# Sequence edits in a minibinder against DNA-directed RNA polymerase subunit H

Target, DNA-directed RNA polymerase subunit H: MRWKWLPYHEKLSMAQAKRELKALNIDIEELPLIKISDAVLIDMEERGVRIKVGDIIKISRNSKVAGEGYEYYRRVVL

Starting minibinder: SRAIALRILSALERGDSEAAYRELSKLIDRVEDPFLKSDLNTLLDLLPYGEQSRARKYFENPKLRKLAIAEMMEVVRKYMEANQ

Structure prediction before any mutation:
């Protein structure tokens, strides 16, 4: 893999996703989308994480500029 | 590719989300590394494009928006460094 500054991606259980999105007042239907064919998701499956349409992916990155992390969510689609 | 990246940084610095969106989309189309494409697409979704962007809770928080813009600039700078 050439690009080495990828943010951390993790699949949340639907229960965990609902709790986190509710705490942020974010509607699952309003999430940005990620295709199941995305290179990061294929890489996650190669490492043993099963991914299906409708799964919620949490993306985390620590900002060097601000010294703070940020998190956001995407919903898996075809 | 370097010219597009410089235009993205300029647009982000002046708060021109529409220009940033357009130039970032061009960069995504030209990038060969699929993991970089994925990262750039993630960042593209964080831009409040065209004044008609859907109100999302992430974009309603000015601190989180500022952090996301700073990260966009950092990723684009790292791309330029890697492609010198």
């Amino acid at each position: 893999m050439r690009w080495k500054w990828l943010p951390y991606h993790e699949k949340l259980s639907m229960a965990q996703a609902k709790r986190e999105l509710k705490a942020l007042n974010i509607d699952i239907e309003e999430l940005p989308l990620i295709k199941i064919s995305d290179a990061v998701l294929i890489d996650m499956e190669e490492r043993g994480v099963r991914i299906k349409v409708g799964d919620i992916i949490k993306i985390s990155r620590n900002s060097k500029v601000a010294g703070e992390g940020y998190e956001y969510y995407r919903r898996v689609v075809l | 590719s370097r010219a597009i990246a410089l235009r993205i940084l300029s647009a982000l610095e002046r708060g021109d989300s529409e220009a940033a969106y357009r130039e970032l989309s061009k960069l995504i189309d030209r990038v060969e590394d699929p993991f970089l494409k994925s990262d750039l697409n993630t960042l593209l979704d964080l831009l409040p494009y065209g004044e008609q962007s859907r109100a999302r809770k992430y974009f309603e928080n000015p601190k989180l928006r500022k952090l996301a813009i700073a990260e966009m600039m950092e990723v684009v700078r790292k791309y330029m460094e890697a492609n010198q």

All structures and binding changes described here were predicted by computation, and none was measured experimentally.

(1) D33V/L36H/D39L was predicted to destabilize the complex greatly relative to the starting design, which served as the first reference. In that reference, binder Asp33, in a loop, lay against target Arg2 and Trp3 and hydrogen-bonded to the Trp3 backbone. In binder helix 3, Leu36 touched the same tryptophan, while Asp39 hydrogen-bonded to it and formed a salt bridge with target Arg61. The variant could not be placed reliably. Valine and leucine cannot make these polar side-chain bonds, a plausible cause, although no edit was isolated.

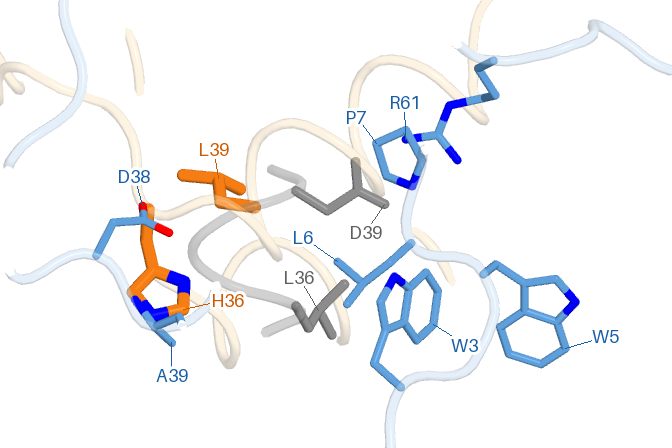
D39L and L36H, with the variant laid onto the earlier design's pose near target Trp3 and Arg61; old side chains are gray, new ones orange and target residues blue. These views use one predicted model apiece and draw its polar contacts as dashes; some don't hold up in repeat predictions, and the text doesn't count them.

(2) With D33Y/K78P, the modelled interface deteriorated. Binder Lys78, in helix 5, had rested on target Trp5, so both edits affected contacts with the target's N-terminal loop. The new pose was too uncertain to interpret. Proline may have distorted the helix, or tyrosine may have been too bulky to replace Asp33.

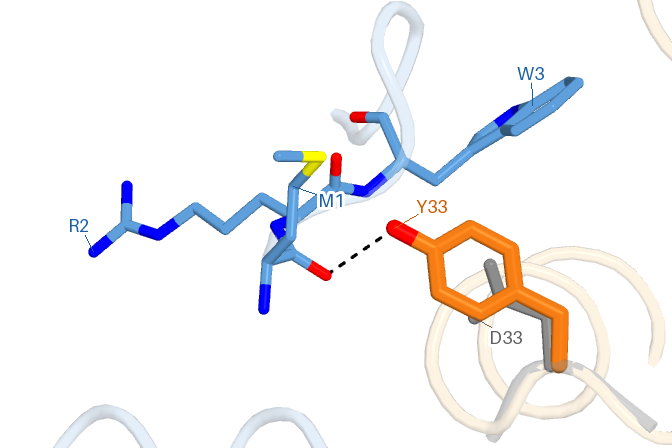
D33Y beside target Met1, Arg2 and Trp3.

(3) L36M/A82W left predicted stability essentially unchanged, and the reference was kept. Binder Met36 retained the contact with target Trp3. In helix 5, where Ala82 had no consistent partner, Trp82 reached target Arg2, Trp3 and Trp5, but binder Tyr79 lost its contact with Trp3. One aromatic contact may simply have displaced another.

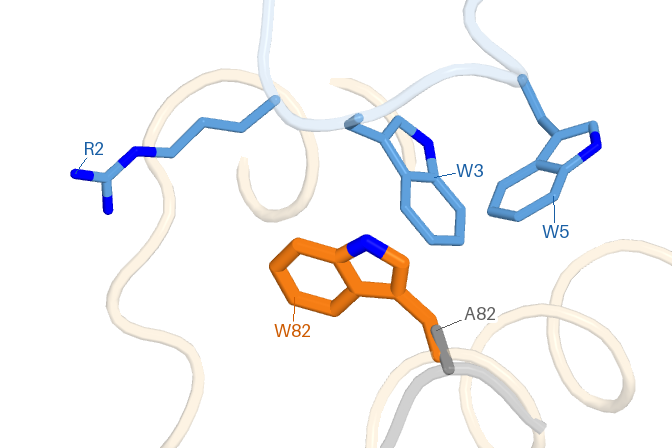
A82W with target Arg2, Trp3 and Trp5.

(4) A large deterioration of the modelled interface followed S38W/L67Y/Y79L. In the reference, binder Ser38 in helix 3 hydrogen-bonded to target Asp38, and in helix 5, Leu67 and Tyr79 touched target Glu68 and Trp3, respectively. No dependable pose emerged. Tryptophan may not have fitted where a small hydroxyl had met the carboxylate, but the other edits could also have contributed.

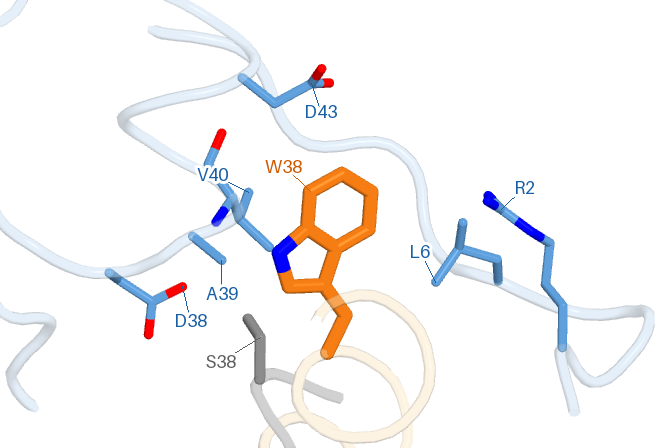
S38W near target Asp38, Ala39 and Val40.

(5) N41E/K78M was predicted to be about neutral and was not carried forward. Binder Met78 lay on target Trp5 as lysine had, suggesting that this contact needed an aliphatic chain more than a charge. In helix 3, Glu41 replaced an asparagine without a regular partner and came near the like-charged target Asp38. Binder Tyr58 gained contact with target Pro32 and a hydrogen bond to the Tyr73 backbone, while binder Tyr79 left target Trp3.

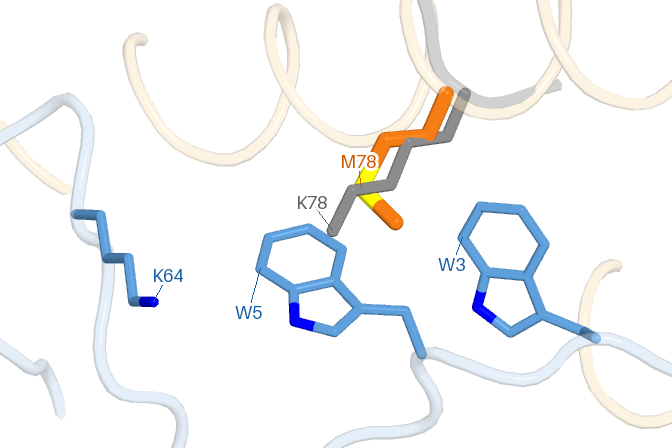
K78M with target Trp3, Trp5 and Lys64.

(6) D33E/D45A/L67Q was predicted to stabilize the complex and became the reference. Binder Glu33 stayed against target Arg2 and Trp3, though without the backbone hydrogen bond. Ala45, in helix 3, only grazed target Pro32, which aspartate had contacted, and Arg74. Gln67 gave up target Glu68 for marginal contact with Ala66 and Gly69. The gains lay elsewhere, with binder Arg54 meeting target Leu31 and binder Tyr58 meeting Pro32. Removing a carboxylate beside this nonpolar loop may have let the binder settle closer, although the edits were not separated.

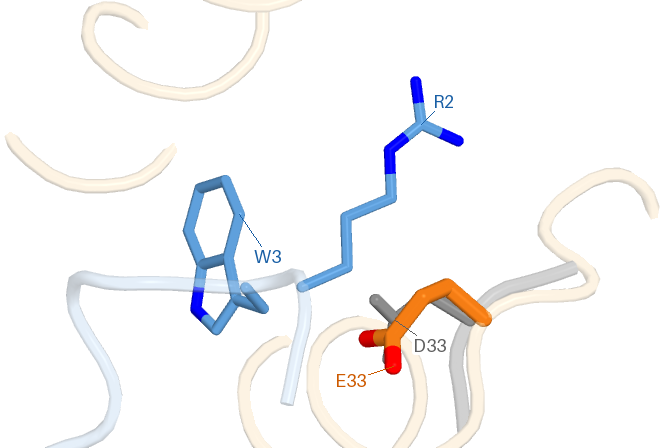
D33E beside target Arg2 and Trp3.

(7) The modelled interface deteriorated with T42Q/A45Q/Y58V. In binder helix 3, Gln42 kept the threonine's hydrogen bond to target Arg74, added one to His9 and touched Ile34, while Gln45 bonded to the target Leu33 backbone. In helix 4, however, Tyr58 had spanned target Ile26, Pro32 and Tyr72, and valine reached only Pro32. The added polar bonds may not have compensated for the loss of this broad aromatic surface.

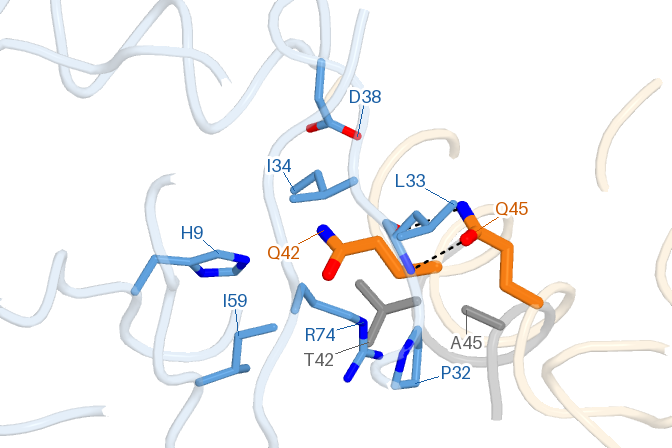
T42Q and A45Q among target His9, Pro32, Leu33, Ile34 and Arg74.

(8) S38Y/Q67F/A70V was predicted to destabilize the complex severely. Binder Ser38 had bonded to target Asp38, Gln67 had been at the edge of contact, and Ala70, in helix 5, had touched target Val65. All three side chains grew, and the variant had no trustworthy placement. As in design 4, an aromatic ring at binder position 38 may have caused crowding.

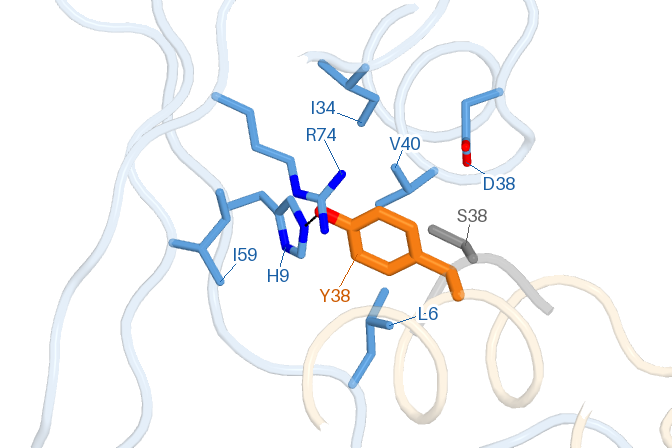
S38Y near target His9, Ile34, Asp38 and Val40.

(9) With S25A/N41E, the modelled interface improved, and this design became the reference. Binder position 25, in helix 2, had no persistent target contact before or after. Glu41 exchanged the asparagine's faint contact with target Arg74 for proximity to Asp38, ordinarily an unfavorable pairing of charges. Binder Thr42 gained contact with target Ile59, but the edited residues' own contacts did not explain the result. Both substitutions generally favor helices, so an effect on the binder's fold was possible.

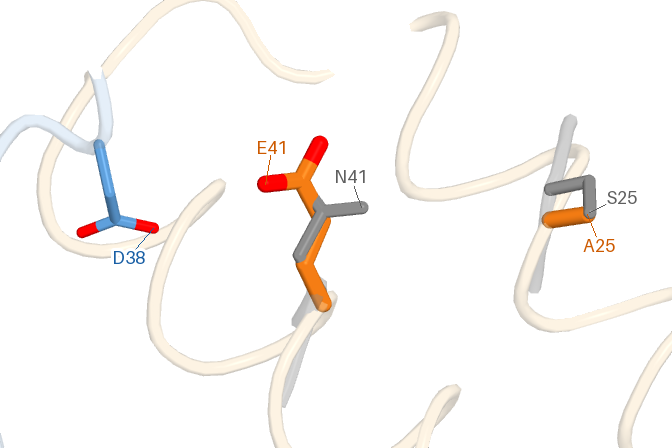
N41E and S25A, shown with target Asp38.

(10) Y58M/N61W/Q67F was predicted to destabilize the complex. Binder Met58 kept only target Pro32, losing the tyrosine's contacts with Ile26 and Tyr72 and its hydrogen bond to the Tyr73 backbone. Trp61, at a previously unengaged binder loop position, picked up target Ile26, and Phe67 extended from target Tyr70 to Ala66 and Glu68. Binder Asp39 and Thr42 lost contact with target Pro7 and Ile59, respectively. Together with design 7, this suggested that Tyr58 was hard to replace with an aliphatic residue.

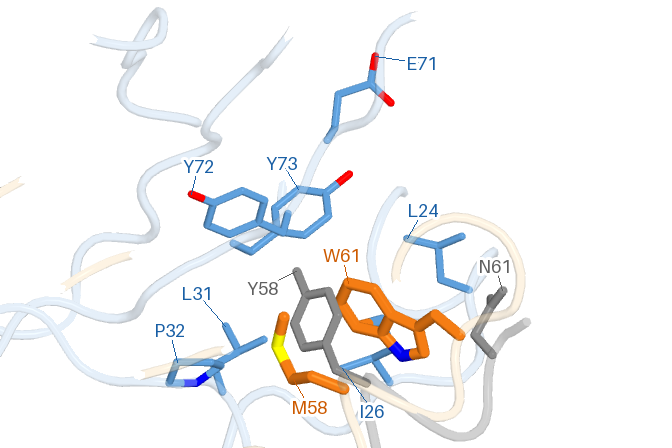
Y58M and N61W near target Ile26, Pro32, Tyr72 and Tyr73.

(11) D39F/N61F/L64H caused a large predicted loss of stability. Binder Asp39 had bonded to target Trp3 and Arg61 and touched Pro7, whereas Asn61 had no lasting contact and Leu64, in helix 5, only brushed target Ile26 and Tyr72. The variant's position on the target was unresolved. Of the residues replaced, Asp39 had most to lose, and phenylalanine could supply neither its charge nor its hydrogen bond.

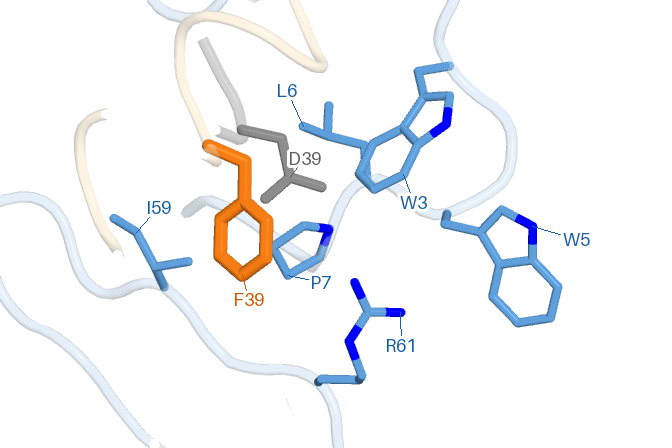
D39F among target Trp3, Pro7, Ile59 and Arg61.

(12) For S38V/Q67M/A82V, the modelled interface deteriorated sharply. Binder Val38 touched target Asp38 and Val40 but lacked the serine's hydrogen bond. Met67 spread from target Tyr70 to Ala66, Glu68 and Gly69, and position 82 moved from target Trp5 to Met1. Binder Thr42, Arg54 and Lys57 lost their packing against target Arg74, Leu33 and Glu30, respectively, despite some gains elsewhere. Valine is much smaller than the rings tried at position 38, so the missing serine hydroxyl may have mattered as well as size.

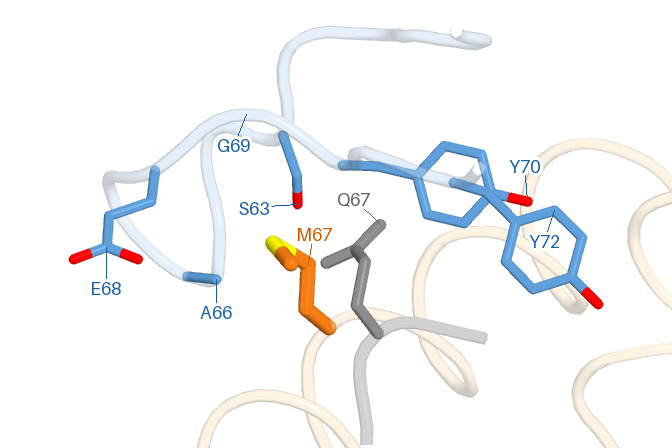
Q67M beside target Ala66, Glu68, Gly69 and Tyr70.

(13) F35L/D39Y/L46E, all in binder helix 3, was predicted to destabilize the complex strongly. Leu35 kept the phenylalanine's contacts with target Arg2, Ala39, Val40 and Asp43 but lost Leu6. Tyr39 lay against target Leu6, Pro7 and His9, without the bonds to Trp3 and Arg61. Glu46 remained on target Tyr72 and formed a salt bridge with Arg74, while binder Thr42 lost its hydrogen bond to that arginine. The new ion pair apparently did not offset the polar bonds lost.

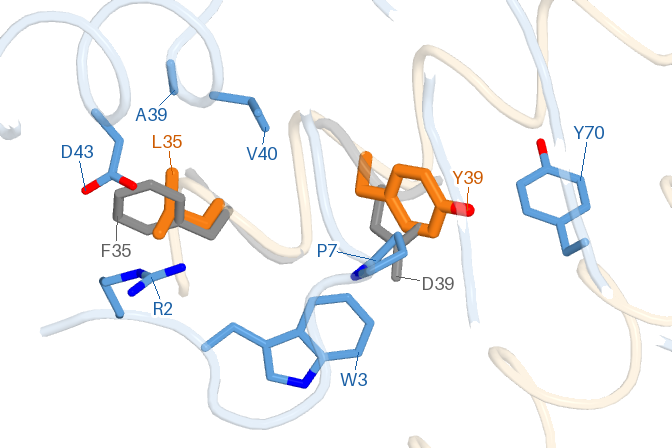
F35L and D39Y near target Arg2, Trp3, Pro7, Val40 and Asp43.

(14) The modelled interface deteriorated with S10A/K78L. Binder position 10, in helix 1, stayed out of regular contact, and Leu78 touched target Trp3 as well as Trp5. Binder Glu71 gained contact with target Tyr72, while binder Thr42 lost target Ile59. These modest changes did not clearly account for the outcome.

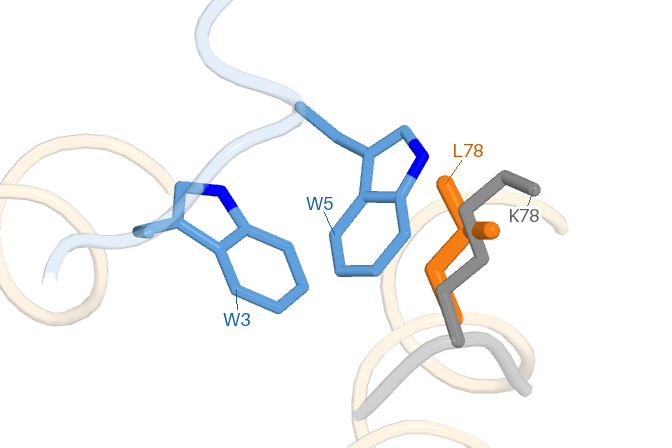
K78L with target Trp3 and Trp5.

(15) E33M/P34E/D39Q was predicted to destabilize the complex. Binder Met33 withdrew from target Arg2 and Trp3 and scarcely reached Met1. Glu34, in helix 3, skimmed target Ala39 as proline had. Gln39 bonded to the target Trp5 backbone and touched Leu6 and Pro7, but lost the links to Trp3 and Arg61. Even a polar replacement thus failed to reproduce the bonds of Asp39, suggesting a need for its charge, though the loss at position 33 may also have counted.

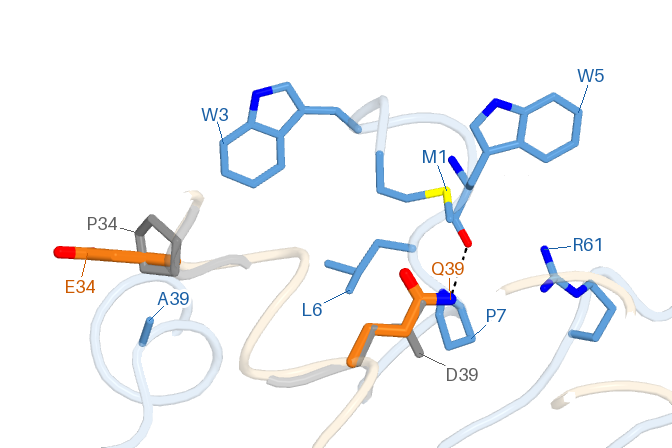
D39Q and P34E near target Trp3, Trp5, Ala39 and Arg61.

(16) With L43Y/E71G/K78L, the modelled interface improved greatly, and this design became the reference. In binder helix 3, Leu43 had no regular partner, whereas Tyr43 lay against target Tyr72 and hydrogen-bonded to both Tyr72 and Arg61. Gly71, in helix 5, gave up the glutamate's salt bridge to target Arg61, perhaps making room for the tyrosine. Leu78 again touched target Trp3 and Trp5. Binder Gln67 gained a bond to the target Glu71 backbone, and binder Leu46 and Ala70 met target Pro32 and Tyr70, respectively, while Thr42 and Tyr58 lost some packing. Because K78L had also appeared in design 14, the gain probably involved the edits at 43 and 71, whose effects were not separated.

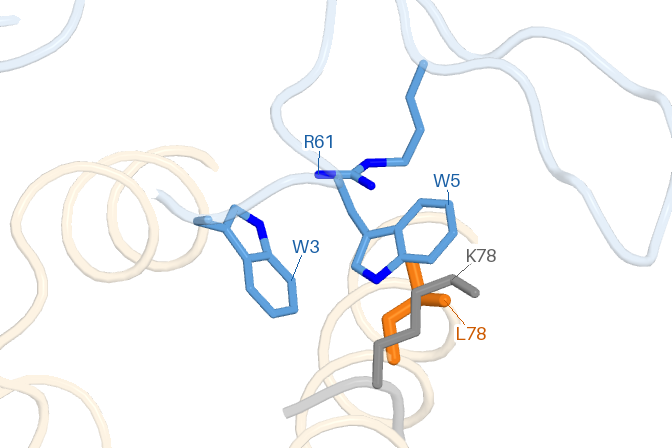
K78L, shown with target Trp3, Trp5 and Arg61.

Design 16 was the best overall, with a confidently modelled interface and much greater predicted stability than the starting complex. It carried S25A/D33E/N41E/L43Y/D45A/L67Q/E71G/K78L.

Final minibinder: SRAIALRILSALERGDSEAAYRELAKLIDRVEEPFLKSDLETYLALLPYGEQSRARKYFENPKLRKQAIAGMMEVVRLYMEANQ

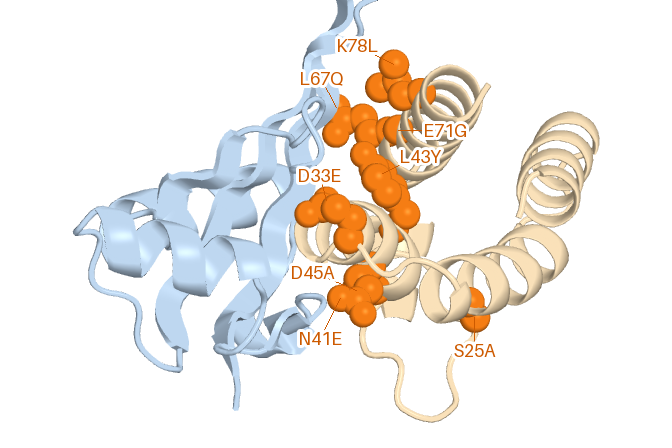
The whole final complex, with the target pale blue, the binder pale orange and side chains that differ from the start as orange spheres.

The predictions favored a binder that combined a polar core in helix 3 with nonpolar contacts on either side, although every design combined edits and individual preferences remain inferences. At the core, binder Asp39 supplied a carboxylate for target Trp3 and Arg61, Ser38 a small hydroxyl for target Asp38, and Thr42 a hydrogen bond to target Arg74. Binder Tyr43, accompanied by glycine at 71, offered a ring and hydroxyl for target Tyr72 and Arg61. On one side, the target's N-terminal loop was met by an acidic residue at binder position 33, Phe35, and aliphatic chains at 36 and 78. On the other, the target's Pro32 loop was met by binder Leu46 and Tyr58, with a small residue at 45.

The predictions argued against replacing binder Asp39, placing bulky or nonpolar residues at 38, exchanging Tyr58 for an aliphatic residue, or making position 33 hydrophobic. Larger hydrophobic residues at 61, 67 or 82 sometimes added contacts, but no design containing them improved the modelled interface.